Client: Which surface of the target does the binder cover?

The target is a DUF493 domain-containing protein from Helicobacter: MQHIEGKPDITYPCQWEYRIVGEKQHRIEEIVGDIMQKPYYLEVKNHSSGGRFVSMHLSTMVDSEEERNEIFSKLANHKEIKMVI

The starting binder is a nanobody: QVQLVESGGGLVQPGGSLRLSCAASGSSFEFLYMGWYRQAPGEQRESVASMYKENNIGYADSVKGRFTISRDNAKNTVALQMNSLKPEDTAVYYCHASWKEGYLSNQYWGQGTQVTVSS

Folding the sequences together gives this model.
Amino acid sequence: MQHIEGKPDITYPCQWEYRIVGEKQHRIEEIVGDIMQKPYYLEVKNHSSGGRFVSMHLSTMVDSEEERNEIFSKLANHKEIKMVI
Amino acid sequence: QVQLVESGGGLVQPGGSLRLSCAASGSSFEFLYMGWYRQAPGEQRESVASMYKENNIGYADSVKGRFTISRDNAKNTVALQMNSLKPEDTAVYYCHASWKEGYLSNQYWGQGTQVTVSS
């Protein structure tokens, strides 16, 4: 496995994980379901005190850097998503 | 030391069927992801069918309604039932699996099995 460009060497397809923060778990689940056009795994990681925010991890197989970035943009640009990492 | 071994490829006429099987050897693990990719000569490897856990399944548009992925956890196998095969389905088919969330160190590929659809 060889690095070519000075960034982490990513060979596609690969499994990728997004960290998503929002206010309601059910809404994040609905938003992810609307955005994703391929199988994924979505798991809750944390709730804030009082349940105001929830952190969820979205795993999916991405076939290219373009697809990886497209999913990120759709998640990050959604009004009800507070943060995507 | 995990190995994925595909079987079931071969030559078939258009409209025919094949069932591919992928066996995983090694430690007893439940895969998070299992799927099938294919690669035709001169083309990029493309996803055909994917399964996260046991209930989140997807297919490439070109195979929907014709191919069915299934899983036998007791035998650590995944299968691809391919019906109504077309010449454009001709490719080497690869089994692909991953144990857990994360990066490349957790994923495995089989050697590939040739499927040829020709009159």

Consultant: It covers the target's Pro13 and Gln15, the stretch from Pro39 to Tyr41, and Thr60, Met61 and Asp63, a mix of strands and loops. Numbering is sequential along each chain, not an antibody scheme. All structures and binding effects here are model predictions, and experiments could disagree.

Client: Take W99R and K100R in CDR3. Trp99 has no steady contact, and Lys100's backbone hydrogen-bonds to the target's Gln15. How does the interaction change from the parent, the best design so far?

Consultant: It is predicted to diminish, and no reliable pose emerges. Losing tryptophan or pairing two positive charges may unsettle the loop.

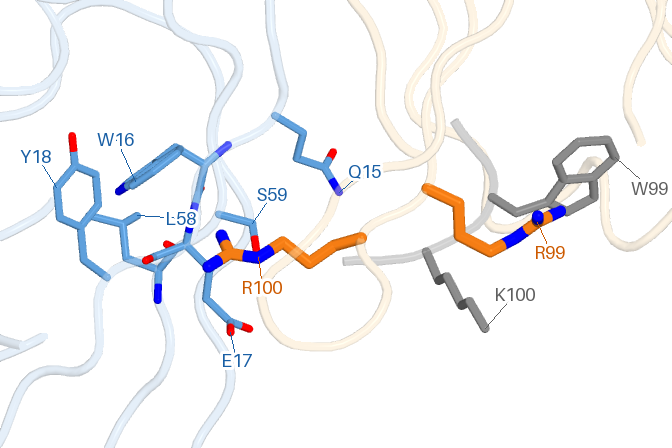
W99R and K100R near target Gln15, Trp16 and Glu17, with old side chains gray, new ones orange and target residues blue. Here and below, any dashes link polar atoms that lie close in one sampled model; some don't hold up in repeat predictions, and the text doesn't count them.

Client: Would Y33K with G58S help or hurt? Tyr33 in CDR1 rests on the target's Met61, and Gly58 in CDR2 grazes its Pro39.

Consultant: Hurt, by prediction, leaving the placement uncertain. Lysine's charge may suit methionine poorly, though the serine could also be responsible.

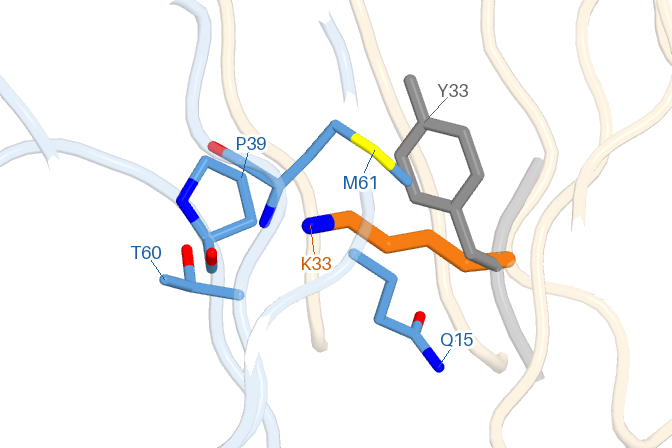
Y33K beside target Gln15 and Met61.

Client: Ile57 and Gly58 both just brush the target's Pro39. Does I57L with G58S weaken the interaction?

Consultant: Yes, modelled binding weakens, with no dependable pose. Such faint contacts explain little, so CDR2's own shape may matter.

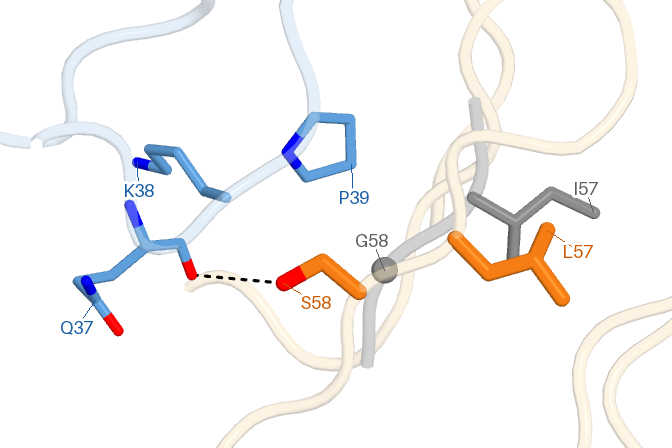
I57L and G58S near target Lys38 and Pro39.

Client: Asn56 lies against the target's Pro39 and hydrogen-bonds to its Tyr40 backbone, while Leu104 has no lasting contact. True or false: N56L with L104I changes binding very little.

Consultant: False; predicted binding deteriorates and the pose is unresolved. Leucine's side chain cannot hydrogen-bond, which may contribute.

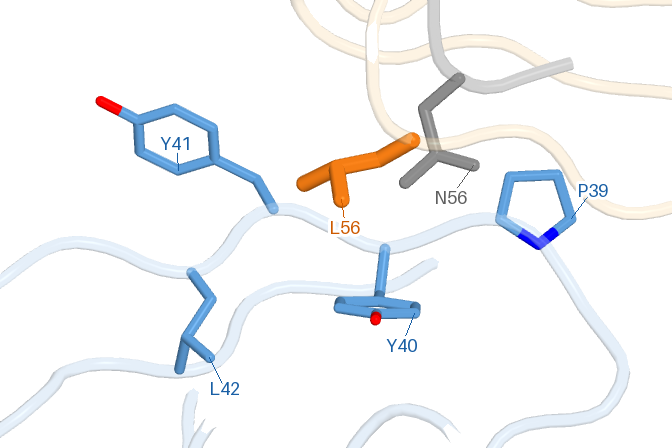
N56L beside target Pro39, Tyr40 and Tyr41.

Client: Is Y52S with G58R an upgrade? Gly58 skims the target's Pro39. Tyr52 packs against its Gln15, Pro39, Tyr40, Tyr41 and Thr60, and hydrogen-bonds to Gln15 and the Met61 backbone.

Consultant: No, it's a predicted downgrade, without a trustworthy pose. Serine probably cannot fill the ring's space, and arginine may crowd position 58.

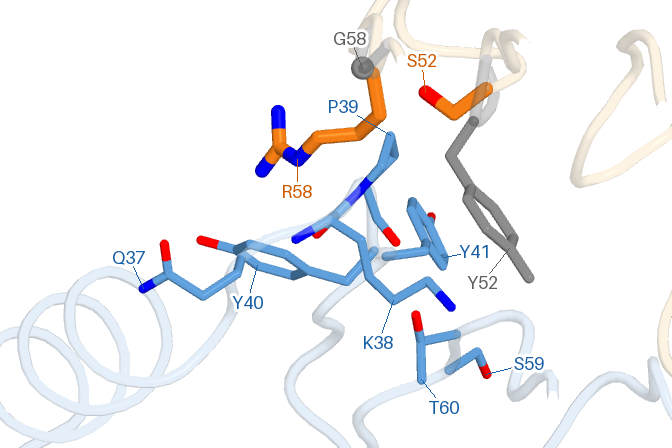
Y52S and G58R near target Pro39, Tyr40, Tyr41 and Thr60.

Client: Ser50 and Ile57 in CDR2 only graze the target's Pro39. Is the binder improved by S50N with I57T?

Consultant: It appears not; computed binding stays about level, so the parent stands. The pose shifts, with Asn50 brushing the target's Pro39 and Met61, and Thr57 its Tyr40 and Tyr41. The binder's Asn56 gains a hydrogen bond to target Tyr41 while Tyr52 loses its bond to Gln15, so gains and losses may cancel.

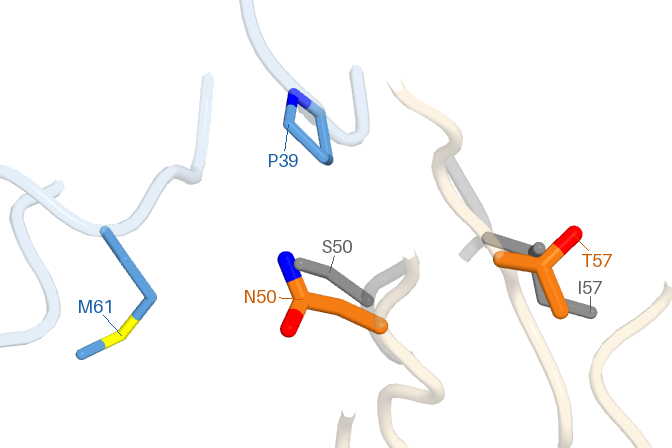
S50N and I57T near target Pro39 and Met61.

Client: How does S50N with S98T alter the interaction? Ser50 lightly touches the target's Pro39, and Ser98 in CDR3 its Gln15.

Consultant: The predicted interaction is diminished, with no settled pose. Asn50 is tolerated alongside Thr57, so suspicion falls on the branched threonine at 98, or on this pairing.

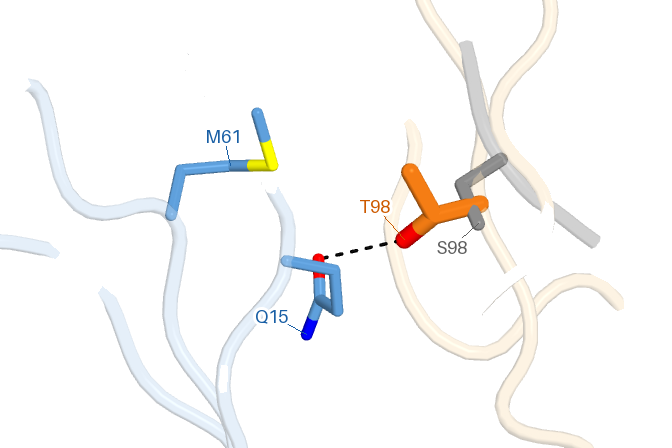
S98T near target Gln15 and Met61.

Client: Would S50I with Y52F help or hurt? Ser50 scarcely reaches the target's Pro39, while Tyr52 packs broadly and bonds to its Gln15 and Met61 backbone.

Consultant: Help, the predictions say, and this becomes the parent. In a shifted pose, Ile50 packs against the target's Pro39 and Met61, and Phe52 against its Gln15, Tyr40, Tyr41, Ser59 and Thr60. Tyrosine's hydrogen bonds are gone, so nonpolar packing seems to compensate, though neither mutation can take sole credit.

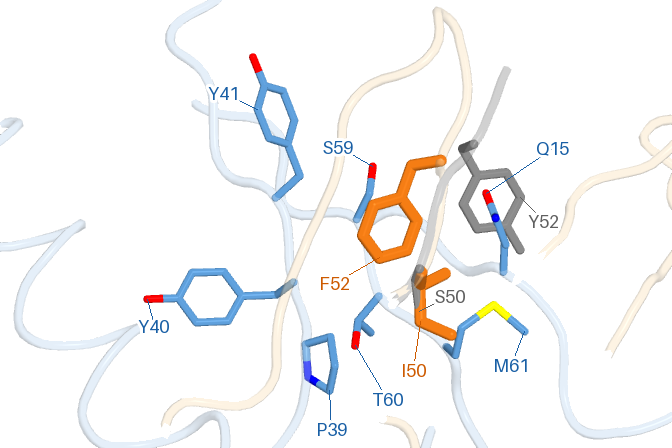
S50I and Y52F among target Gln15, Pro39, Tyr41 and Met61.

Client: Phe52 now holds that patch, and Gly58 skims the target's Pro39 and Tyr40. Does F52R with G58R weaken the interaction?

Consultant: Yes, sharply in the prediction, and no credible pose remains. A flexible, charged chain probably replaces the ring poorly, but position 58 again confounds the comparison.

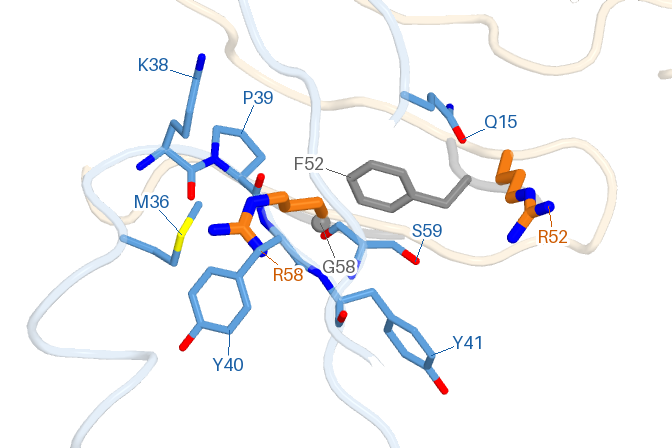
F52R and G58R near target Gln15, Pro39, Tyr40 and Tyr41.

Client: Tyr33 now leans on the target's Gln15, and Gly58 grazes its Pro39 and Tyr40. True or false: Y33F with G58S changes binding very little.

Consultant: False; predicted binding deteriorates greatly, and the placement is unclear. The lost hydroxyl might matter, but every design containing Ser58 has fared worse.

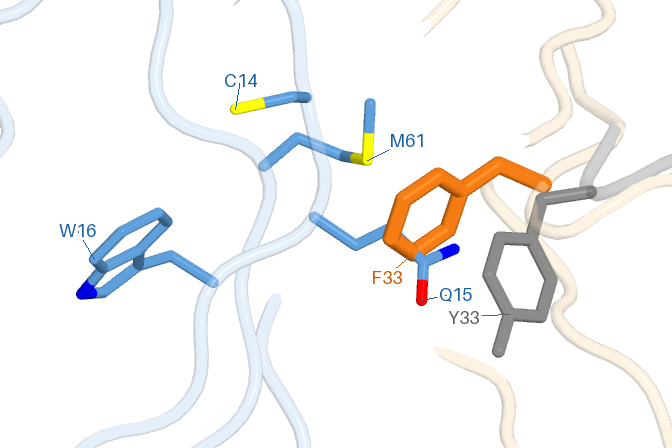
Y33F near target Gln15 and Met61.

Client: Is Y33T with S105V an upgrade? Tyr33 contacts the target's Gln15, and Ser105 in CDR3 makes a backbone hydrogen bond to its Thr11.

Consultant: No, it's a predicted sideways move, and neither mutation is kept. Thr33 hydrogen-bonds to the target's Gln15 and Val105 packs against its Cys14. Losses may offset that, including the salt bridge from binder Lys53 to target Glu17.

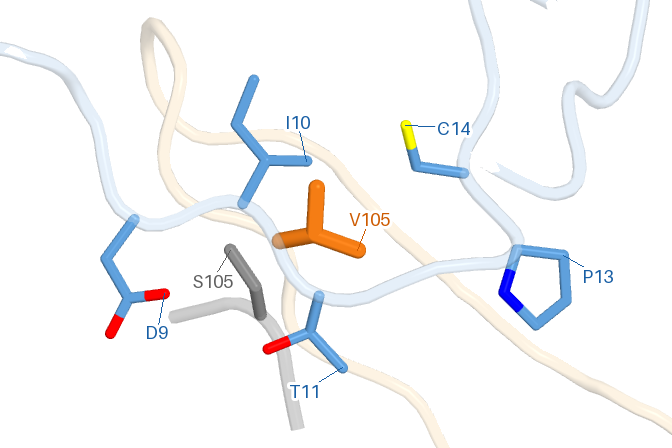
S105V beside target Thr11, Pro13 and Cys14.

Client: Is the binder improved by G58Y alone? The glycine only skims the target's Pro39 and Tyr40.

Consultant: It appears not; modelled binding worsens drastically, with no convincing pose. Serine, arginine and tyrosine here all accompany losses, suggesting that the position needs glycine's small size or backbone freedom.

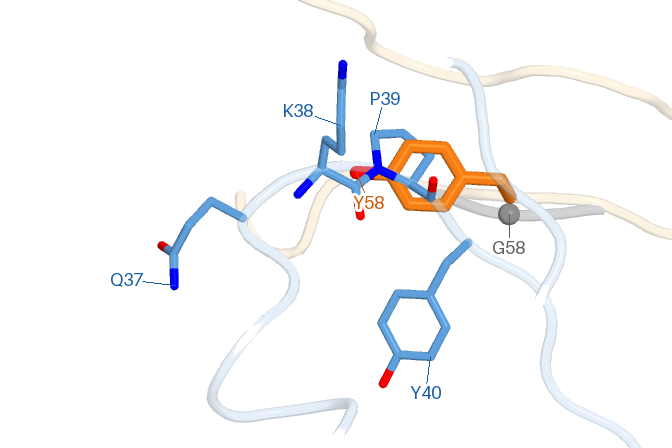
G58Y near target Lys38, Pro39 and Tyr40.

Client: Ile50 sits against the target's Pro39 and Met61, and Tyr103 in CDR3 brushes its Pro8. How does I50S with Y103R alter the interaction?

Consultant: It is greatly diminished in the prediction, and the pose is indeterminate. Giving up isoleucine's nonpolar packing is a plausible cause, though two residues change.

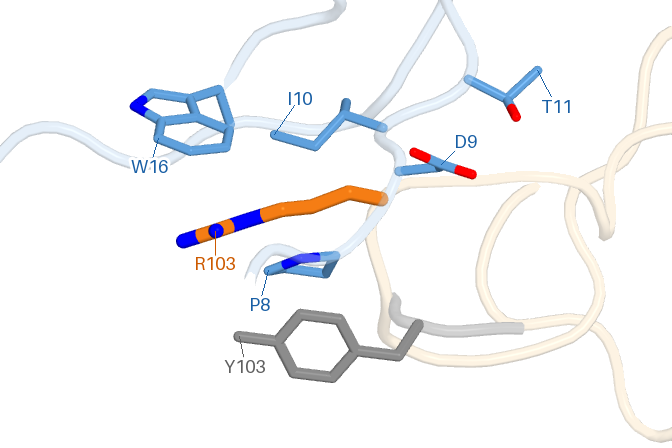
Y103R near target Pro8 and Asp9.

Client: Gln107 in CDR3 rests on the target's Thr11. Would Q107N help or hurt?

Consultant: It is expected to help, giving a new parent. Asn107 packs against the target's Pro13 and hydrogen-bonds to its backbone, while the binder's Leu104 gains contact with target Asp9. The shorter side chain probably positions its amide better for that bond.

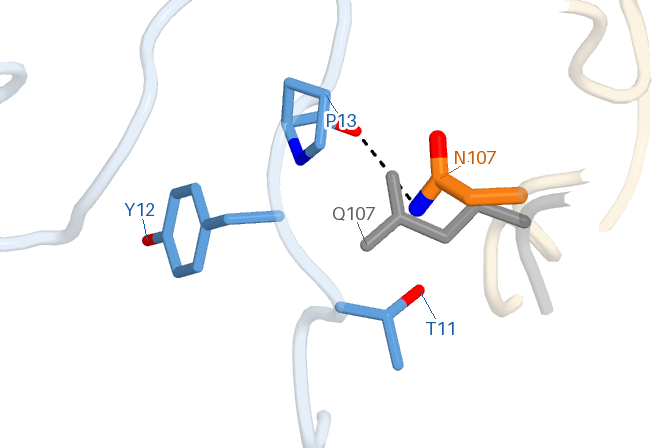
Q107N beside target Thr11, Tyr12 and Pro13.

Client: Neither Leu32 in CDR1 nor Lys100 has a steady contact in this parent. Does L32N with K100R weaken the interaction?

Consultant: No, the predicted interaction tightens, and both carry forward. Asn32 hydrogen-bonds to the target's Gln15, and Arg100 to that residue's backbone. The binder's Tyr37 regains a bond to target Asp63, while Ile50 trades Met61 for Tyr40. Added polar pairing may explain the gain, and the earlier loss with Arg100 may reflect W99R or the different parent.

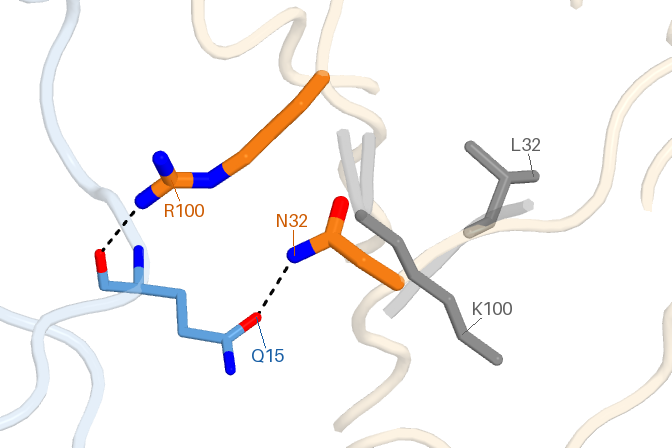
L32N and K100R around target Gln15.

Client: Asn56 now packs against and hydrogen-bonds to the target's Tyr41, and Tyr103 rests on its Pro8. True or false: N56R with Y103R changes binding very little.

Consultant: False; computed binding improves, and both stay. Arg56 lies against the target's Tyr41 without the hydrogen bond, and Arg103 against its Pro8. These contacts don't explain the gain, although positive charge may suit the target's nearby Glu43 and Asp9. Arg103's success here points toward I50S in the earlier loss.

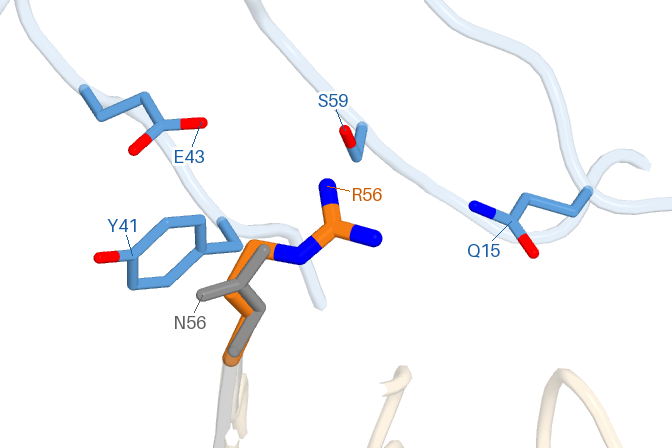
N56R near target Tyr41 and Glu43.

Client: Which design is best overall, and what does this target want?

Consultant: That last one, with L32N, S50I, Y52F, N56R, K100R, Y103R and Q107N. It is predicted to bind far better than the start, with a confidently modelled interface.

Its sequence is: QVQLVESGGGLVQPGGSLRLSCAASGSSFEFNYMGWYRQAPGEQRESVAIMFKENRIGYADSVKGRFTISRDNAKNTVALQMNSLKPEDTAVYYCHASWREGRLSNNYWGQGTQVTVSS

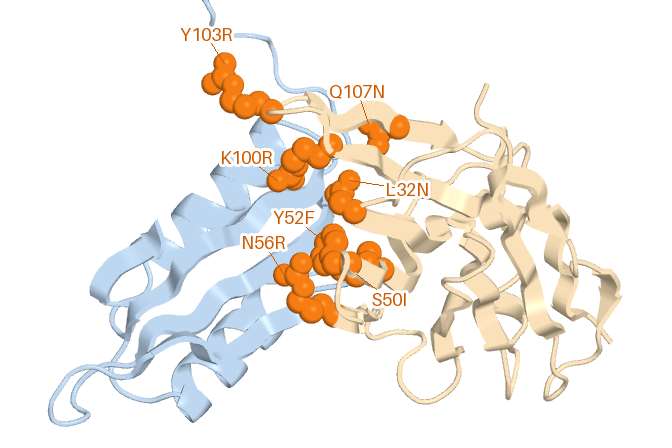
The final complex, target pale blue and binder pale orange, with side chains that differ from the start as orange spheres.

Consultant: The predictions favor a nonpolar center: isoleucine at binder position 50 against the target's Pro39 and Tyr40, and an aromatic ring at 52 against its Gln15, Ser59, Thr60 and Met61. The binder's Tyr33 also covers Met61, and its His96 and Trp109 cover Pro13.

Around that center, they favor hydrogen-bonding groups: binder Asn32 and Arg100 to target Gln15, Ser105 and Asn107 to the Pro13 backbone, and Tyr37 to Asp63. Arginines at 56 and 103 suit the target's Tyr41 and Pro8, at least together.

They disfavor replacing the binder's Gly58, putting serine or arginine at 52, and returning 50 to serine. Only G58Y and Q107N appear alone, so the other preferences are inferences from paired mutations.